Side-chain changes in a nanobody against a NifU-like domain-containing protein

The target is a NifU-like domain-containing protein from Actinomycetes, and the sequence used here may be just one domain of it.

Target sequence: MTRNVSTVGDRIEELLGGLLPGESRQTAEELVRLLMELYGEGLARVVAVLREHDPALVERIAGDDVVAGLLLLHDLHPLDVDTRIRQGLDRARPHLGAHADRVEYSGVDAEGVVRLRLDGSRAGCPSATRAVREAIEKAVLDAAPETTGVEITGATTDLLQIGMGPPPGWRSGAGSTRWSEAS

Starting nanobody (VHH) sequence: DVQLVESGGGLVQPGGSLRLSCAASGRTSSIIRMGWFRQAPGKEREFIGAIRMLGNLAFYALSEKGRFTISRDNSKNTLYLQMNSLRPEDTAVYYCAASKGFLFLEGDIDYWGQGTLVTVSS

In silico complex, binder last:
Amino acid sequence: MTRNVSTVGDRIEELLGGLLPGESRQTAEELVRLLMELYGEGLARVVAVLREHDPALVERIAGDDVVAGLLLLHDLHPLDVDTRIRQGLDRARPHLGAHADRVEYSGVDAEGVVRLRLDGSRAGCPSATRAVREAIEKAVLDAAPETTGVEITGATTDLLQIGMGPPPGWRSGAGSTRWSEAS
Amino acid sequence: DVQLVESGGGLVQPGGSLRLSCAASGRTSSIIRMGWFRQAPGKEREFIGAIRMLGNLAFYALSEKGRFTISRDNSKNTLYLQMNSLRPEDTAVYYCAASKGFLFLEGDIDYWGQGTLVTVSS
Repeated sequence: MTRNVSTVGDRIEELLGGLLPGESRQTAEELVRLLMELYGEGLARVVAVLREHDPALVERIAGDDVVAGLLLLHDLHPLDVDTRIRQGLDRARPHLGAHADRVEYSGVDAEGVVRLRLDGSRAGCPSATRAVREAIEKAVLDAAPETTGVEITGATTDLLQIGMGPPPGWRSGAGSTRWSEAS
Repeated sequence: DVQLVESGGGLVQPGGSLRLSCAASGRTSSIIRMGWFRQAPGKEREFIGAIRMLGNLAFYALSEKGRFTISRDNSKNTLYLQMNSLRPEDTAVYYCAASKGFLFLEGDIDYWGQGTLVTVSS
């Protein structure tokens, strides 16, 4: 079993995408919806009993990756989003290598975007920056799947020119979009 | 409290390409998934693909894999559908959709656009 409930959700979406439109897809969607509602209600009632006896028990079961994922899925996790992100980043630090001490979490903004700063002057290494971004994004996905994106600043700007001419304020970094290589 | 506005539809010849846009406005922080559906005349509405906002991970209907690409501009709350190698069978009204839920289920879509017509004809 994967340790990320969002990954299972992604797989369910992929399978639904493979169905022909119409009654078969509608039936499969209804099955998924009913199962999620049934188990979510059941989980909510279990959590309510635990919380009434000893709120610390809910935090203890949230220590299990699978249970944490289910609690998040049904909006039952005992910790707030900021605490969950900080803990997720702490767990991810071994995978960040040289950047482990340079990641600073700033918060979740009004648009739902997780804001982080990667402190360093090593912005000229796009492949290492990409791996760090992917590790941070995975940590946020695992900890706070209700958020809408991750924005990492401070590590990706290189004033060196790309191969086409003098820099107009060009940037470099990991990712799929506006980054340019310095020449 | 969320509005979705599609644009970019029109007439295109078979084999051509077209890029649709969907601008999202309002209280978009609750939107976890966005995606595209289409409906040809006389047919059921059909899932094309969706994107998970966190991480921009895209999922496609199997029949559309390879011809269509979904992407998002993180800074503009805009979803794109790039359609290549268009065929007359792709003629339909294309709808942008957004969900607050963990899955992108047609029956649980929270917000729909008004649609934009794509006509593929010579």

The modelled site is mostly helical. It combines acidic target residues (D10, E13, E14, E29), basic ones (R25, R33) and hydrophobic ones (I12, M36, L73, L141) with loop and strand segments around E111 and from A144 to V150. Numbering runs sequentially along each chain and follows no antibody scheme. All structures and outcomes below come from computation, and nothing has been measured at the bench.

Each design is made from, and compared with, the working design, meaning the best so far. At first this is the starting nanobody.

1. R33N+L57Y is predicted to destabilize the complex severely. In the working design, binder R33 in CDR1 forms a salt bridge with target D10, and binder L57 in CDR2 rests against the same aspartate. Asparagine removes the positive charge, while tyrosine adds bulk. The variant has no reliable bound structure, and either change could be responsible. Neither is kept.

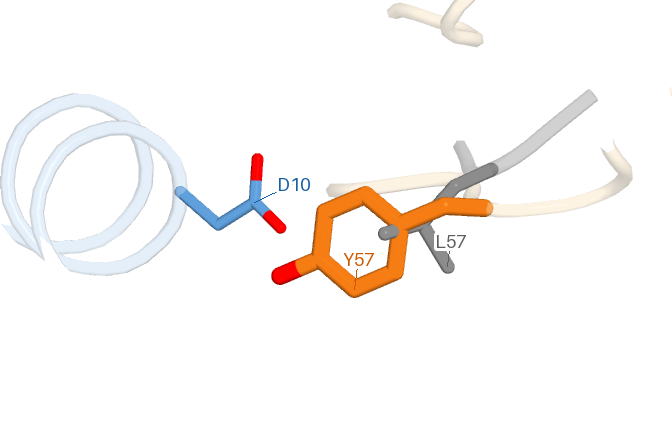
Binder change L57Y beside target D10, with the old side chain in gray, the new one in orange and the target in blue. Here and below, any dashes link polar atoms that lie close in one sampled model; the text counts only contacts that most of the models share.

2. L54I is predicted to bind far worse and is set aside. Binder L54, in CDR2, lies against target V140, L141, T148 and G149. Isoleucine is similarly hydrophobic but branches closer to the backbone, which may fit poorly with the loops as they sit in this design. The variant cannot be placed with confidence, so its contacts are unknown.

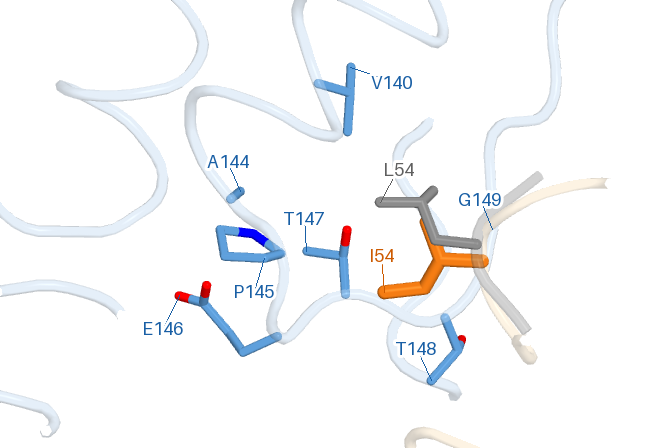
L54I laid onto the earlier pose, near target V140 and the stretch from A144 to G149.

3. N56S underperforms in silico, so the asparagine stays. This CDR2 residue makes no consistent contact with the target, and the position of the serine variant is uncertain. The contacts do not explain the loss, although an effect on loop shape is possible.

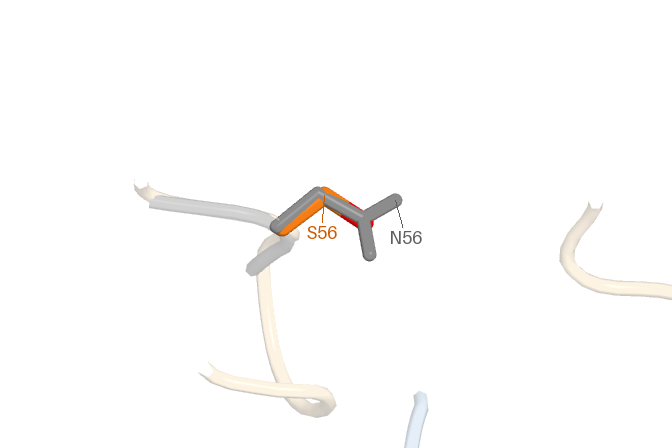
N56S, with no target residue near enough to be drawn.

4. I31S+R52I is expected to hurt badly. Binder I31, in CDR1, only grazes target T148, whereas binder R52, in CDR2, pairs its charge with target D10 and leans on L141. Arginine suits such a mixed surface because it carries a charged tip on a long hydrocarbon stem. Losing it is a plausible cause, but no dependable pose emerges and I31S is not tested alone. Both changes are dropped.

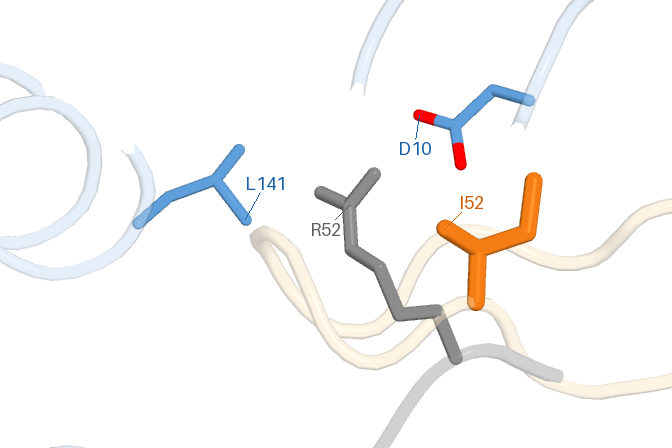
R52I superimposed on the earlier pose, with target D10 and L141.

5. E106Y is predicted to be strongly deleterious and is not kept. Binder E106, in CDR3, hydrogen-bonds through its backbone to target E29, with the two negative side chains close together. Tyrosine would remove that apparent repulsion, yet the variant finds no convincing placement. The ring may be hard to accommodate, or the glutamate may help to shape the loop.

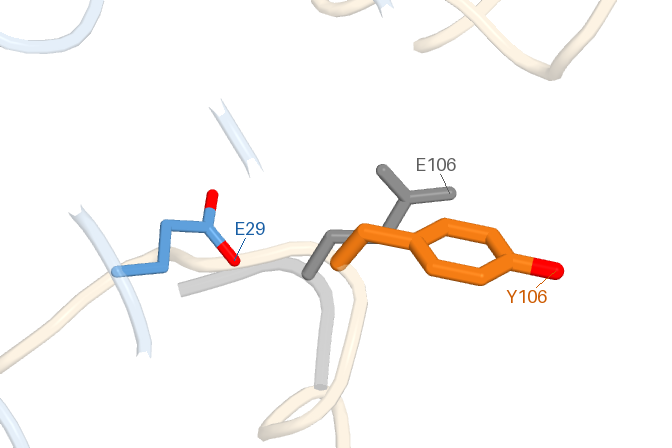
E106Y laid onto the earlier pose, next to target E29.

6. S29K+S30G is predicted to stabilize the complex and becomes the working design. In CDR1, binder S29 touches target E111, while its replacement K29 touches A110. Binder position 30 has no lasting contact as either serine or glycine. The pose shifts, and binder R33 gains a salt bridge with target E13. Lysine brings positive charge near an acidic loop and glycine permits more backbone conformations, but this design alone cannot separate their effects.

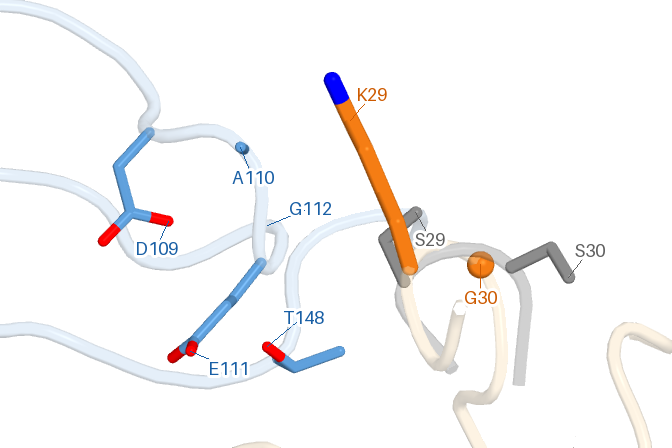
S29K+S30G near target D109, A110, E111, G112 and T148.

7. With R33Y+R52Y, the nanobody is predicted to bind much worse, and both arginines are retained. Binder R33 now forms its salt bridge with target E13, and binder R52 with D10. Tyrosine can pack and hydrogen-bond but cannot balance these acidic groups. The variant lacks a trustworthy pose, so lost charge pairing is an inference, and the share of each position is unknown.

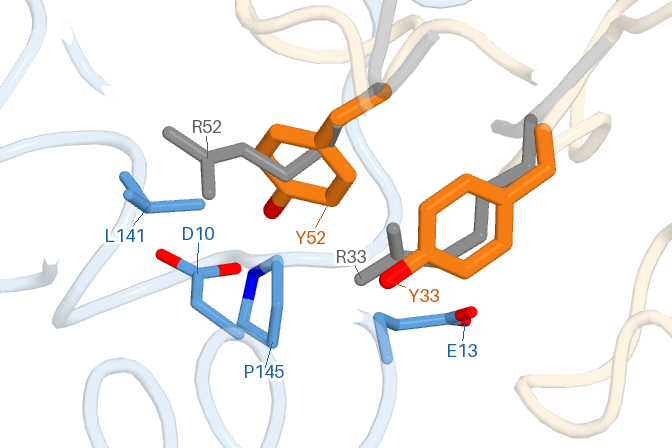
R33Y+R52Y overlaid on the earlier pose, with target D10, E13, L141 and P145.

8. E106L is expected to hurt and is discarded. The hydrogen bond from the binder backbone to target E29 is present both before and after, so the contacts do not account for the result. Since leucine and tyrosine both fall short of glutamate, this CDR3 position may prefer a flexible, charged side chain, even with an acidic neighbor on the target.

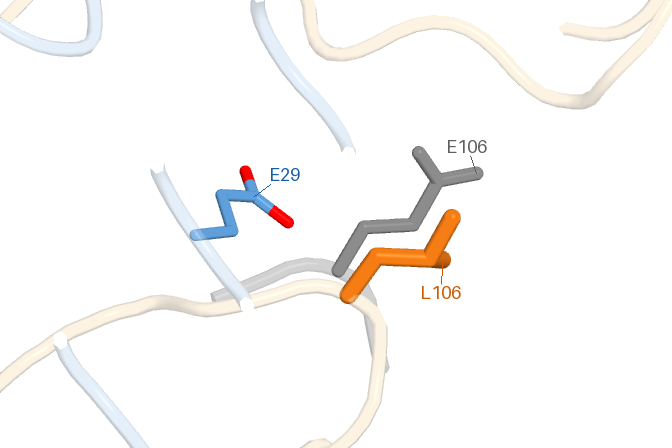
E106L beside target E29.

9. G55R+L103G underperforms by a wide margin in silico. Binder G55, in CDR2, just brushes target E137, while binder L103, in CDR3, nestles among target G9, I12, E13 and M36. Glycine at 103 removes a hydrophobic side chain from that helical surface. Arginine at 55 might pair with E137, but could also crowd or strain the loop. No reliable structure is available to apportion the loss, and neither change goes forward.

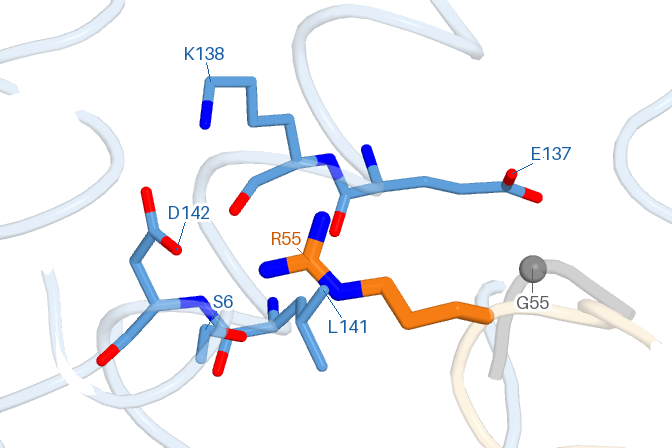
G55R laid onto the earlier pose, near target S6, E137, K138, L141 and D142.

10. L54T is predicted to destabilize the complex greatly, so leucine stays. Where binder L54 reaches target V140, L141, T148 and G149, the smaller, more polar threonine keeps only L141. The pose moves and binder D108 gains a salt bridge with target R33, which apparently cannot make up for the lost packing.

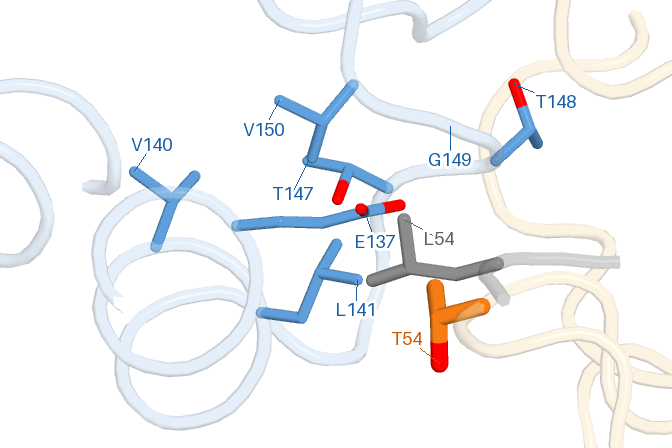
L54T among target E137, V140, L141 and T147 to V150.

11. D108Y is predicted to be highly deleterious and is also rejected. In the working design, this CDR3 aspartate makes only glancing contact with target R33, and the tyrosine variant has no well-defined pose. A small acidic side chain may be useful near that arginine even without a steady salt bridge, or the ring may simply be too large.

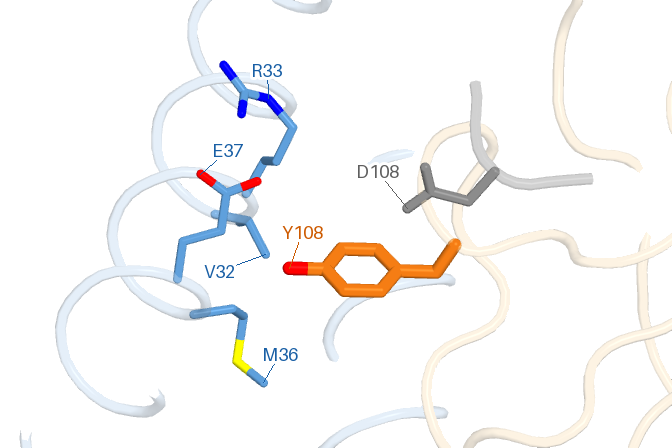
D108Y with target V32, R33, M36 and E37.

12. F59Y+L105N is predicted to bind far worse. Binder F59, in CDR2, lies across target D10, E13 and E14, and binder L105, in CDR3, sits against target E29. Both changes add polarity where nonpolar side chains may be packing against the carbon portions of acidic residues. The variant's placement is unresolved and neither change is isolated. The working design stands.

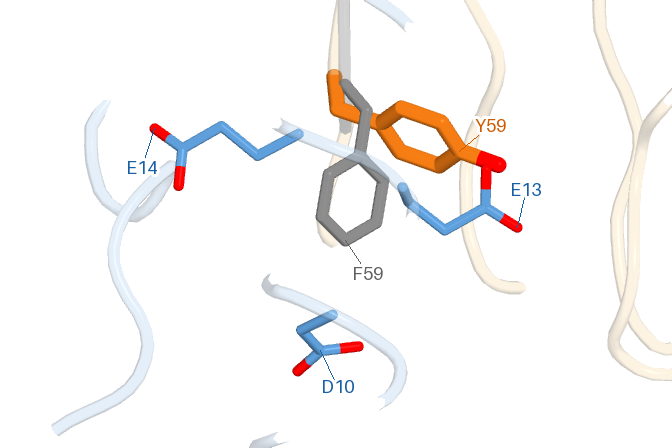
F59Y superimposed on the earlier pose, with target D10, E13 and E14.

13. K29S is predicted to be neutral, and the working design keeps K29. The pose shifts, and this CDR1 residue trades contact with target A110 for E111. Because the variant restores the original serine while retaining G30, it suggests that S30G supplies most of the predicted benefit in design 6.

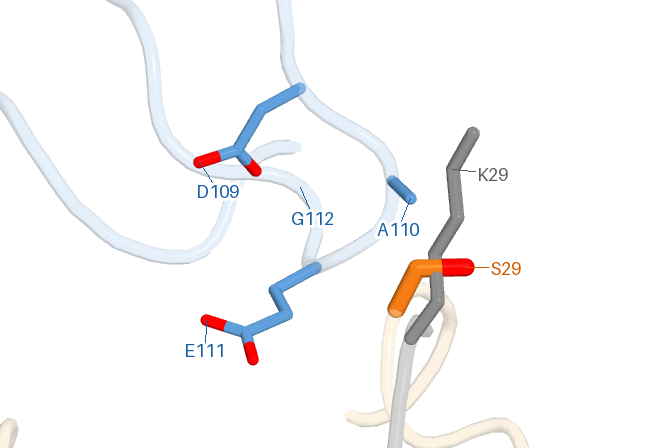
K29S beside target D109, A110, E111 and G112.

14. M53Q+L57G underperforms in silico and is not carried forward. In CDR2, binder M53 contacts target T148, whereas Q53 rests on P145 and hydrogen-bonds to the target backbone at P145 and T147. Binder G57 loses the contact that leucine makes with target D10. In the shifted pose, binder F102 reaches target P145, the backbone of binder G107 bonds to target E29, and binder D108 forms a salt bridge with target R33. However, binder L54 leaves target T148, binder F59 leaves target E14, and framework L62 loses its backbone bond to target G17. The new contacts seem not to repay those given up.

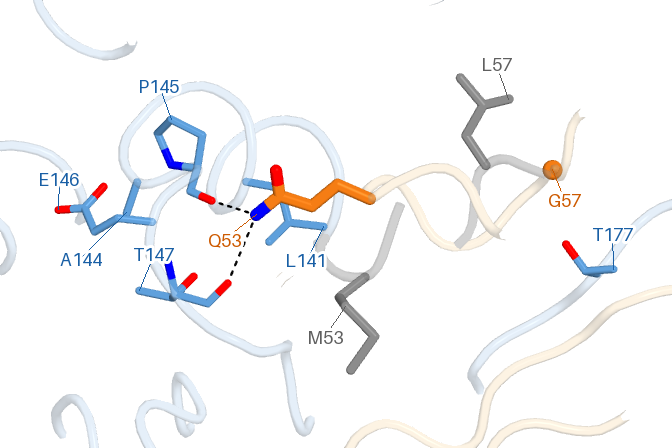
M53Q+L57G with the old binder laid onto the new pose, near target L141, A144 to T147, and T177.

15. L54I is predicted to be beneficial this time and joins the working design. The CDR2 side chain keeps target L141 and G149 but exchanges V140 and T148 for E137 and V150. As the pose adjusts, the backbone of binder G30 gains a hydrogen bond to target T148, and binder D108 forms a salt bridge with target R33. Only S29K+S30G distinguishes this sequence from design 2, so the altered CDR1 probably allows an arrangement in which isoleucine fits. Threonine branches in the same way yet fares badly with this CDR1, which points to a need for hydrophobic bulk as well.

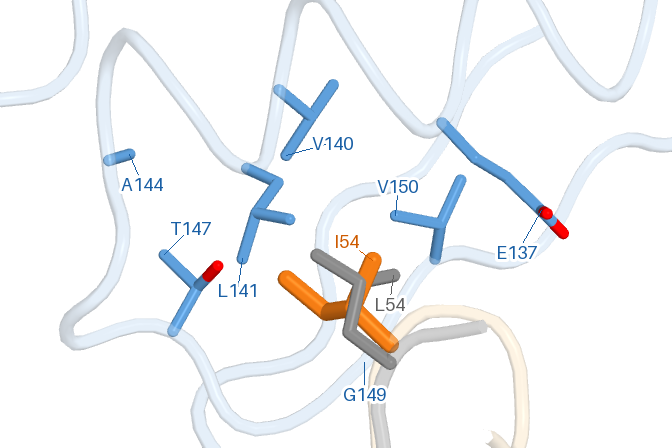
L54I among target E137, V140, L141, A144, T147, G149 and V150.

16. G55K+F102L is expected to hurt greatly, and both changes are dropped. Binder G55 scarcely reaches target E137, while the ring of binder F102, in CDR3, covers target V5, G9, M36 and L73. Leucine may fill that hydrophobic patch less well, and lysine may disturb CDR2. With no dependable pose and no separate test of either change, the cause remains open.

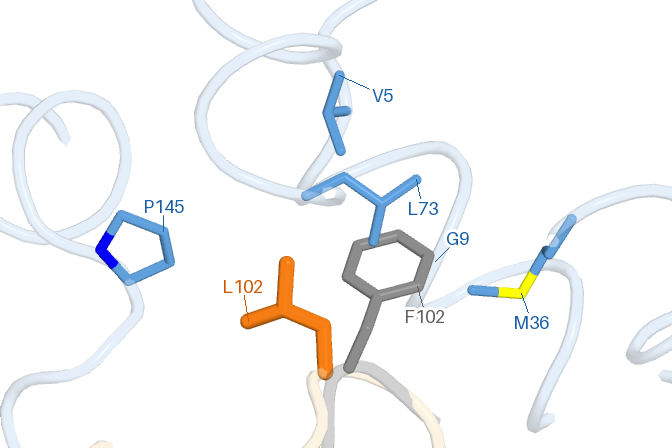
F102L with target V5, G9, M36, L73 and P145.

17. T28R is predicted to bind about as well as the working design and is not adopted. Binder T28, in CDR1, makes only faint contact with target E111 and T148. In a shifted pose, R28 forms both a salt bridge and a backbone hydrogen bond with E111. The cost of ordering a long side chain and stripping water from the charges may cancel the gain.

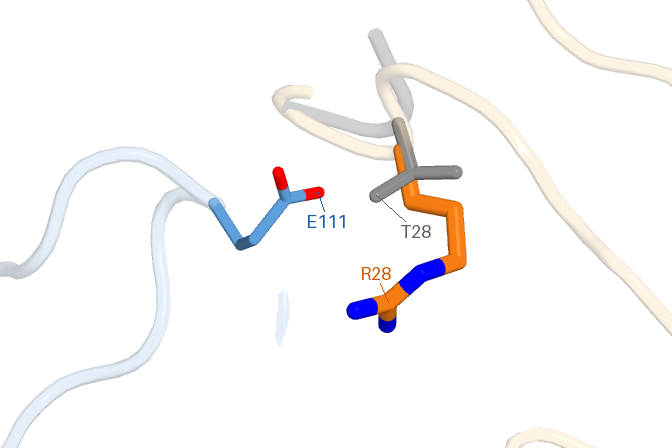
T28R beside target E111.

The best overall is design 15, which carries S29K+S30G+L54I. It is predicted to bind far better than the starting nanobody, with moderate confidence in the modelled interface.

Final sequence: DVQLVESGGGLVQPGGSLRLSCAASGRTKGIIRMGWFRQAPGKEREFIGAIRMIGNLAFYALSEKGRFTISRDNSKNTLYLQMNSLRPEDTAVYYCAASKGFLFLEGDIDYWGQGTLVTVSS

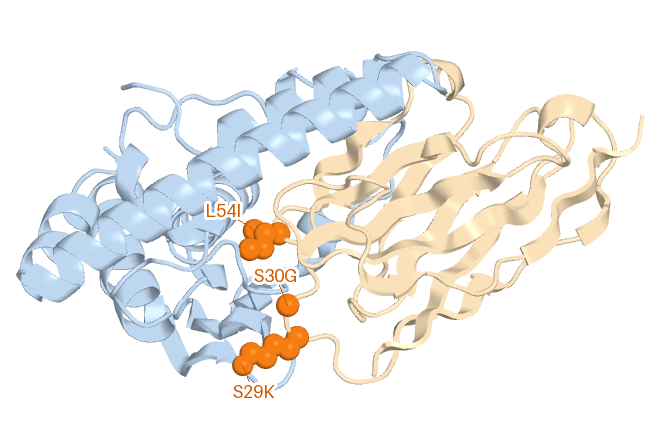
The whole final complex, with the target in pale blue, the binder in pale orange and the side chains that differ from the start as orange spheres.

Against this target, the predictions favor a binder that combines hydrophobic packing with matched charges. In the model, binder F102 and L103 cover the helical patch around target M36, while F59 and L105 lie against acidic side chains. Binder R33 and R52 meet target E13 and D10, and binder D108 meets target R33. Apart from D108, these positions are changed only in pairs, so their individual importance is inferred. Backbone hydrogen bonds from binder G30, I31, L62, F104 and E106 also support the interface.

Binder position 54 is predicted to need a sizeable aliphatic side chain against target L141 and G149, with isoleucine favored only alongside the altered CDR1. There, glycine at 30 appears useful, while positive charge at 28 or 29 adds little. The predictions also favor keeping binder N56 and E106, though the contacts do not show why. They argue against threonine at 54, tyrosine at 108 and, more tentatively, removing the interface arginines, shrinking the CDR3 hydrophobic residues or placing a long basic side chain at 55.